# A helical minibinder against a lysozyme inhibitor domain

The binder covers a patch of β-strands and the loops and short helical turns bordering it, a surface of aliphatic and aromatic side chains mixed with polar ones. The target is a C-type lysozyme inhibitor domain-containing protein from Symbiopectobacterium, and the 88-residue binder meets it with helices 2 and 3 and the loop between them.

Target sequence: MNYRAVIPLALLLLLTAGCSAPQGMNCQGEVKTLPGHPIGMTSAIIIDNTVAFSVLMPKQRIESGLLHSVDSSRYVPWAVTKEGYLAQRLSGNRFCIINPEKNEYTIYQCQ

Starting binder: NSEESKEIIEYLKFILEQMDKVKEEIEEEKEENEEEEEEEELIEELETLKELLDILIDVAKNPKSIEFSKKLAKNIYKDFIKIIKKRQ

Folding the sequences together gives this model.
């Protein structure tokens, strides 16, 4: 047995390297009225896996759920959240949450 | 409900057409009276509302999203009427 500890250790290291914890992005959001007038700024951590995303804030967590494809000339995956928000994945570092109860939307730009 | 989804989509497209007509009217007025900052702001507001409507047309294709679509459409329409009133 010329390799009794080497192969098991190397395989374990590869598994741990491949199982990195999910990382959130630090994002800054501009809050706007529906016609696009700025109201204010906010921040969140967004965890994105391309098919869904989460918006993490101190007092609230928004889950998009599974995003639907858009079949128009504009590709913007979307979902309606359980809170009644429209969640949009604009890109890998841009996200939108529309709140119809407040007539506001927030565009998050992430690093 | 596929029929209800079609009805809301037709309504959304009708609103979009009205927004395009109002935008054209504002653009014609801007050319005739030389450019004014107020008219430019109204055009930008209309473009933002139109972008929301385009998204909503896609959302309304999902029957489970019809009630959400009606609520947001009502709010968009209210803001569109406010733009029309600013011109009077």
């Amino acid at each position: 047995m010329n390799y009794r500890a080497v192969i098991p250790l190397a395989l374990l290291l590869l598994l741990t390297a491949g199982c990195s914890a999910p990382q959130g992005m630090n994002c800054q959001g501009e809050v706007k009225t529906l016609p696009g007038h700025p109201i204010g700024m906010t921040s969140a951590i967004i965890i994105d896996n391309t098919v869904a995303f989460s918006v993490l804030m101190p007092k609230q967590r928004i889950e998009s759920g599974l995003l639907h494809s858009v079949d128009s000339s504009r590709y913007v995956p979307w979902a309606v959240t359980k809170e009644g928000y429209l969640a949009q994945r604009l890109s890998g570092n841009r996200f939108c949450i529309i709140n119809p109860e407040k007539n506001e939307y927030t565009i998050y730009q992430c690093q | 409900n596929s029929e209800e989804s079609k009805e809301i989509i037709e309504y959304l497209k009708f609103i979009l057409e009205q927004m395009d007509k109002v935008k054209e009217e504002i653009e014609e007025e801007k050319e005739e009276n030389e450019e004014e900052e107020e008219e430019e702001e109204l055009i930008e507001e209309l473009e933002t509302l139109k972008e929301l409507l385009d998204i909503l047309i896609d959302v309304a294709k999902n029957p489970k999203s019809i009630e959400f679509s009606k609520k947001l459409a009502k709010n968009i329409y209210k803001d569109f009427i406010k733009i029309i009133k600013k011109r009077q």

All structures here are computer models, and all binding outcomes are predicted from them rather than measured. Each mutant is compared with the parent, meaning the best design so far.

## Facing the target's Pro35 loop and strands

The mutant combining E45R, V59L and F68Y scores far below the parent. In the parent, binder Glu45 hydrogen-bonds to target His37, Val59 rests on target Trp78 and Leu86, and Phe68 covers the target's Val80, Gly84, Tyr85, Leu86 and Pro100. The mutant has no reliable placement on the target. Charge reversal, extra bulk or a buried hydroxyl could each be responsible.

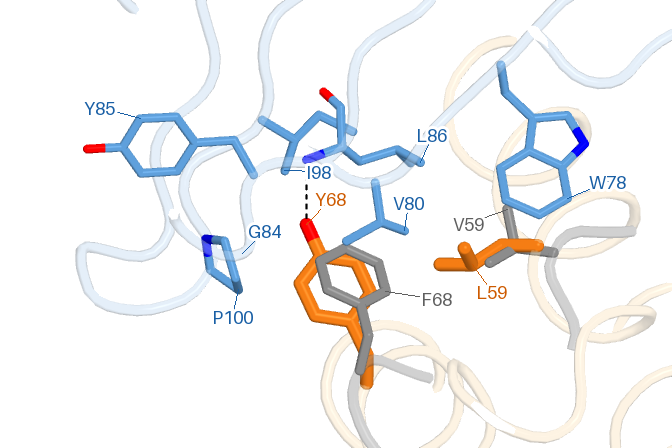
F68Y and V59L near target Trp78, Val80, Leu86 and Pro100, with old side chains gray, new ones orange and target residues blue. Each close-up shows one of several predicted models, with close polar atoms joined by dashes; a bond that most other predictions lack is treated as absent in the text.

Together, E45F, D58V and I76V are predicted to be strongly deleterious. Phenylalanine cannot keep binder Glu45's hydrogen bond to target His37, while binder Asp58 and Ile76 only graze the target to begin with. The lost bond is a suspect, but the complex is too uncertain to tell.

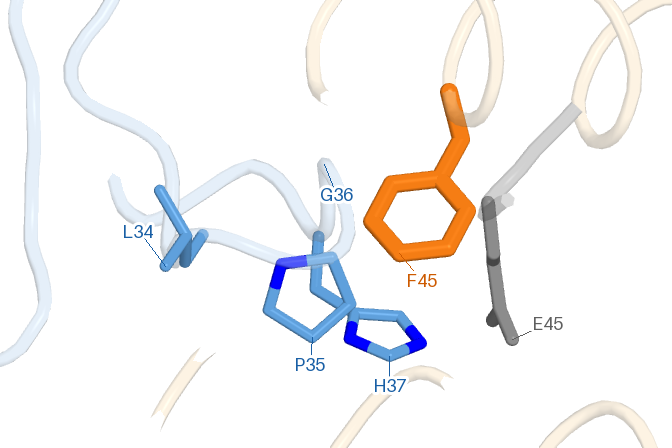
E45F beside target Leu34, Pro35, Gly36 and His37.

With L49I alone, the binder is predicted to bind much more weakly, and its position becomes uncertain. Binder Leu49 lies against target Leu34 and Pro35. Isoleucine is the same size but branches nearer the backbone, which may spoil the fit or strain the helix.

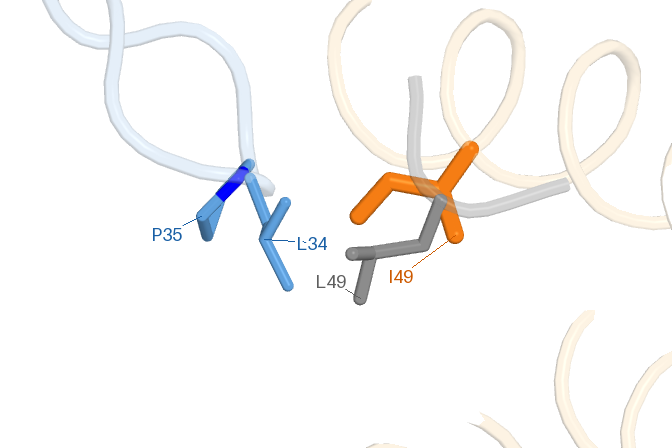
L49I overlaid on the parent's pose, near target Leu34 and Pro35.

## The middle of the interface

D58R, L72M and D79G together score far below the parent, with no dependable docking. Binder Leu72 normally touches target Leu34 and Ile98, and Asp79 touches target Pro35. Methionine is more flexible, glycine removes a side chain and tends to weaken helices, and arginine reverses a peripheral charge. Their effects cannot be separated.

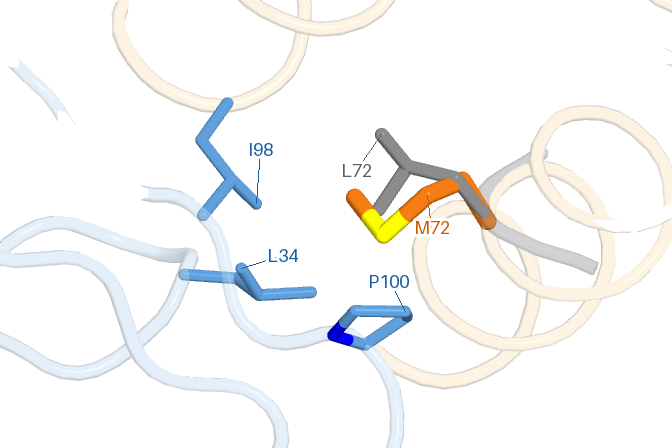
L72M among target Leu34, Ile98 and Pro100.

The single change I55E is predicted to be highly deleterious. Binder Ile55 sits against target Gln88, and the mutant finds no convincing pose. A carboxylate is costly to strip of water, so this spot may be too sheltered for a negative charge.

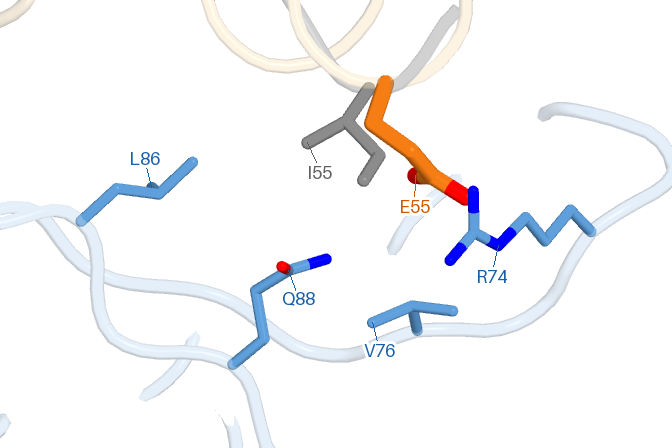
I55E superimposed on the parent's pose, with target Arg74, Val76, Leu86 and Gln88.

A mutant carrying E41D, L52K and K71R is predicted to bind far more weakly. In the parent, binder Glu41 touches target His37, Leu52 touches target Leu34, and Lys71 forms a salt bridge with target Glu101. Two changes preserve charge, while L52K puts one against a hydrophobic residue. That makes it the likeliest cause, though no trustworthy model confirms it.

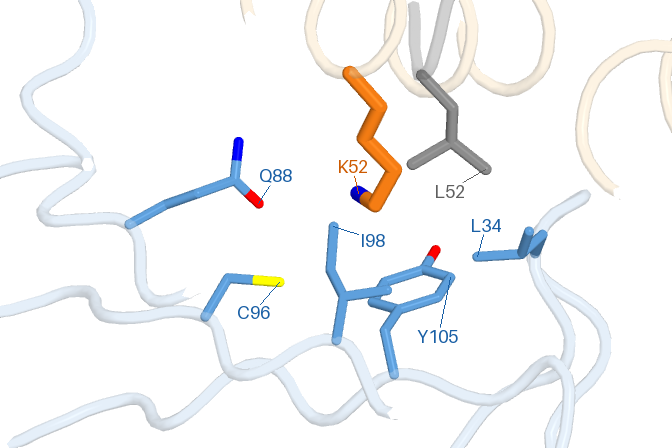
L52K near target Leu34, Gln88, Ile98 and Tyr105.

L72V by itself scores well below the parent, by a wide margin, and cannot be docked with confidence. Valine is shorter than the binder's leucine and less suited to a helix, so it probably fails to fill the space against target Leu34 and Ile98.

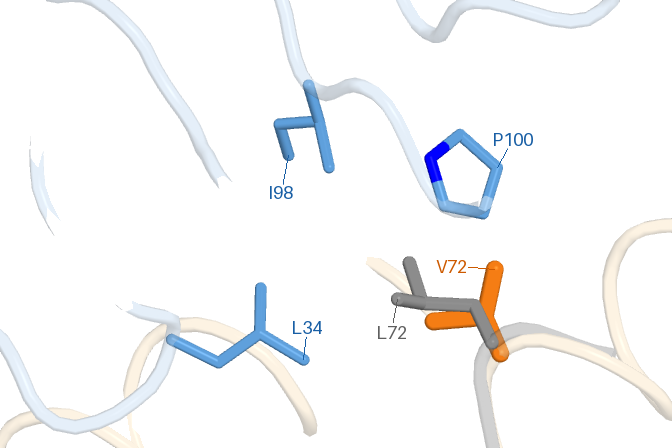
L72V laid over the parent's pose, near target Leu34, Ile98 and Pro100.

## Helix 3 beside the target's Pro100

The change N75F is predicted to be strongly deleterious. Binder Asn75 hydrogen-bonds to the backbone of target Pro100 and to target Asn103. A phenyl ring can make neither bond, which may explain why no clear binding mode emerges.

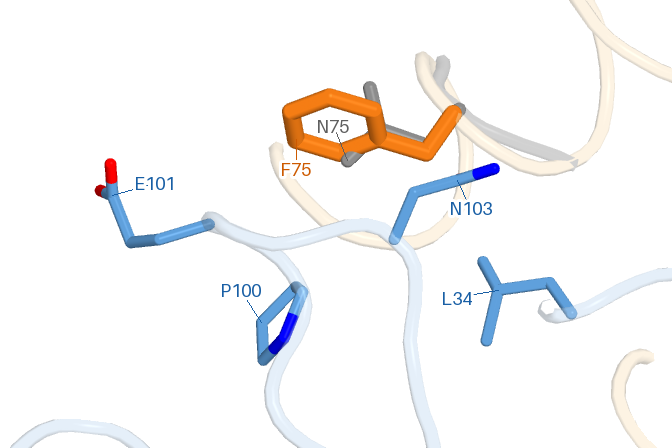
N75F beside target Pro100, Glu101 and Asn103.

The change N75R is predicted to be beneficial. Binder Arg75 keeps the hydrogen bond to the target's Pro100 backbone and still touches Asn103, though without bonding to it. It adds a salt bridge to target Glu101, and binder Leu72 gains contact with Pro100. The site seems to want a hydrogen-bond donor, ideally a positive one. This mutant becomes the parent.

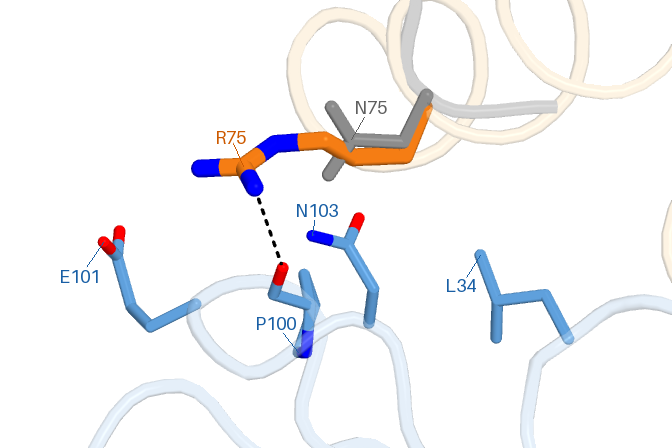
N75R beside target Pro100, Glu101 and Asn103.

## Along helix 2

Combining E45T, V59D and F68M gives a mutant that scores far below the parent and lacks a credible pose. Threonine may not reach target His37, aspartate brings charge to target Trp78 and Leu86, and methionine replaces the broad ring over target Val80 and its neighbours. Any of these could account for the drop.

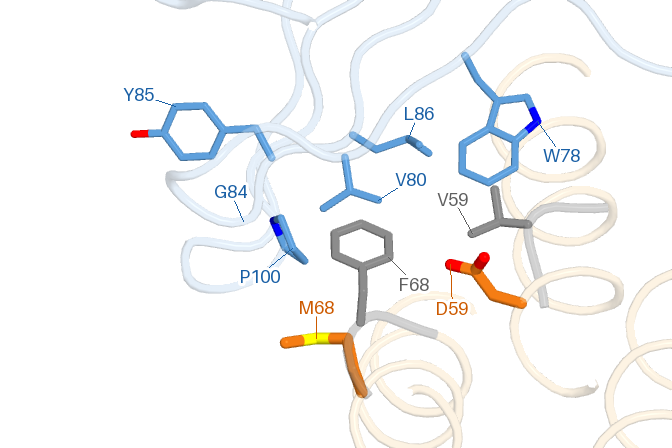
F68M and V59D near target Trp78, Val80, Tyr85 and Leu86.

L52A is predicted to weaken binding greatly, leaving the binder's placement unresolved. Alanine suits helices, so the likely cost is the lost hydrophobic bulk against target Leu34. This fits the earlier suspicion about L52K.

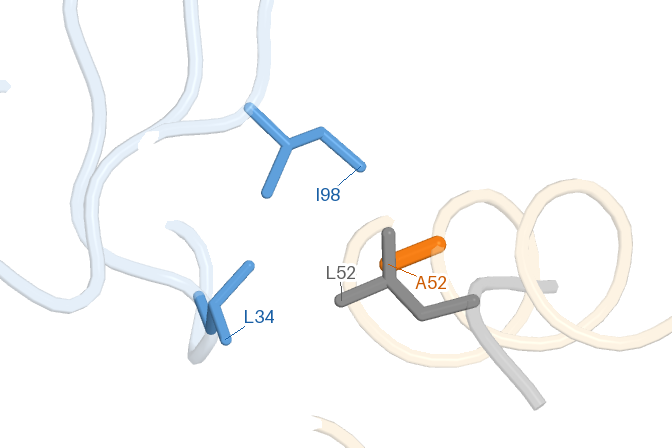
L52A near target Leu34 and Ile98.

The T48A mutant scores below the parent. Binder Ala48 still touches target Pro35, but loses threonine's hydrogen bond to that residue's backbone and its contact with target Tyr105. Binder Arg75 also slips away from target Asn103. Threonine appears useful for offering both a hydroxyl and a small packing surface.

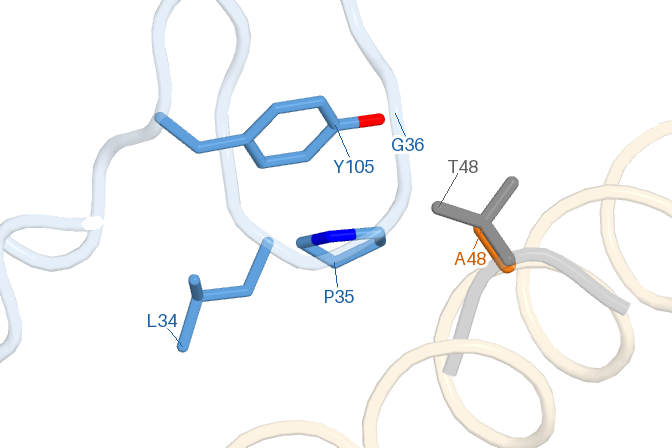
T48A with target Leu34, Pro35, Gly36 and Tyr105.

## The connecting loop and the target's Trp78

S65I is predicted to bind much more weakly, with no well-defined complex. Binder Ser65, in the loop, only brushes target Trp78 and Val80, so lost contacts do not explain the result. A branched hydrophobic side chain may disturb the turn.

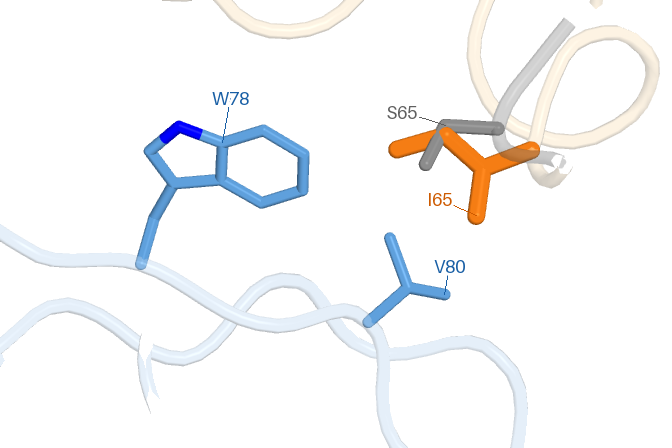
S65I overlaid on the parent's pose, near target Trp78 and Val80.

With I55Q, N62H and S65N, the binder is predicted to bind more tightly. Binder Gln55 hydrogen-bonds to target Gln88 and lies against target Tyr75 and Trp78. At binder position 62, histidine trades asparagine's hydrogen bond to target His68 for packing against His68 and Trp78. Binder Asn65 settles on target Val80, and Leu52 gains contact with target Ile98.

No single change can take the credit. Still, glutamine is nearly glutamate's shape, which suggests that I55E suffered from charge rather than polarity. All three changes pass into the new parent.

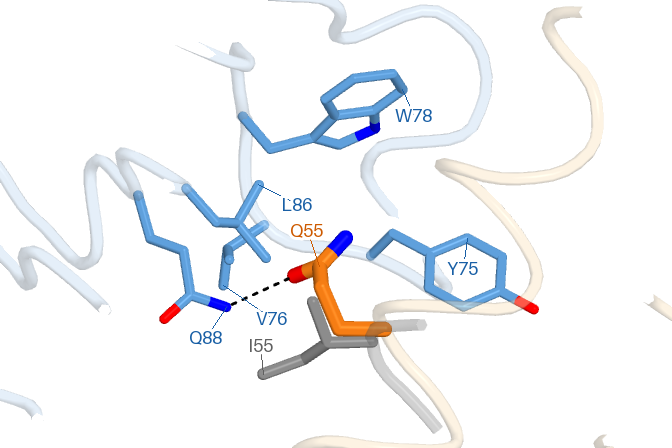
I55Q among target Tyr75, Trp78, Leu86 and Gln88.

The combination of D54N, D58N and K61P scores far below the parent and yields no reliable pose. In this parent, binder Asp58 rests on target Tyr75 and hydrogen-bonds to Trp78, while Asp54 and Lys61 scarcely reach the target. Removing negative charge near target Arg74 may hurt, as may a proline at the end of helix 2.

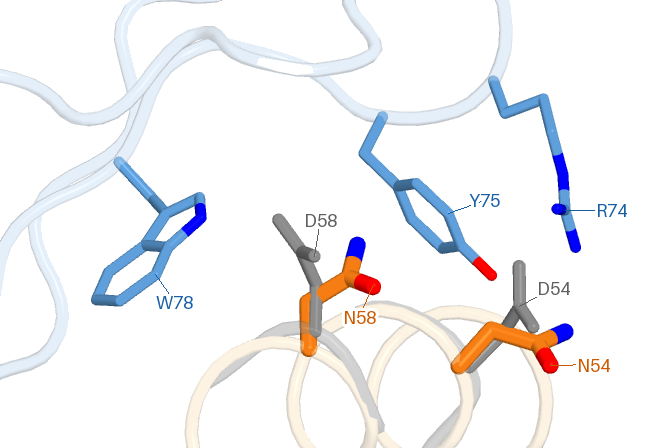
D58N and D54N near target Arg74, Tyr75 and Trp78.

L52I, V59F and K71R together are predicted to be strongly deleterious. Binder Ile52 keeps target Leu34 but exchanges Ile98 for Tyr105. Binder Phe59 adds target Val80 to its contacts, and Arg71 keeps the salt bridge to target Glu101 but no longer packs against it or Pro100.

Binder Gln55 loses target Trp78 and Gln88, bonding instead to the backbone of Val76. Binder Asn65 leaves target Val80, while Arg75 gains packing on Pro100. The larger ring at 59 may crowd its neighbours, though that change is not tested alone.

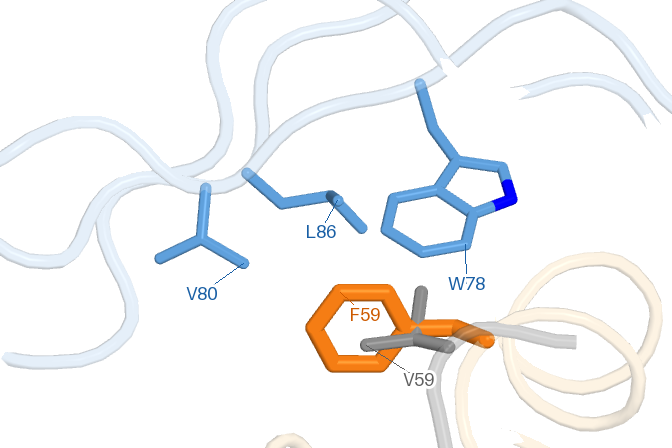
V59F against target Trp78, Val80 and Leu86.

## The whole interface

The best design carries I55Q, N62H, S65N and N75R. It scores far above the starting binder, and its interface is modelled with confidence.

Final binder: NSEESKEIIEYLKFILEQMDKVKEEIEEEKEENEEEEEEEELIEELETLKELLDQLIDVAKHPKNIEFSKKLAKRIYKDFIKIIKKRQ

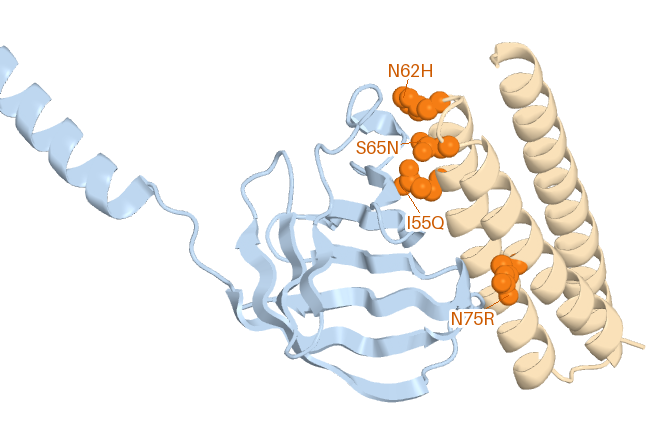
The final complex, with the target pale blue, the binder pale orange and side chains that differ from the start as orange spheres.

The predictions favor a closely fitted hydrophobic centre, with binder Leu49 and Leu52 against target Leu34, and Leu72 against target Ile98 and Pro100. Binder Val59 and Phe68 cover the strands around target Leu86, and Glu45 bonds to target His37, although these three are only ever changed in combinations.

Around that centre, the models favor polar side chains with specific partners: a threonine at binder position 48 for the target's Pro35 backbone, and a positive donor at 75 for the Pro100 backbone and Glu101. Binder Gln55, His62 and Asn65 are favored as a group, with Asp58 retained beside target Trp78.

The predictions argue against shortening the leucines at binder positions 52 and 72, or placing isoleucine at 49 or 65, a negative charge at 55, alanine at 48 or phenylalanine at 75.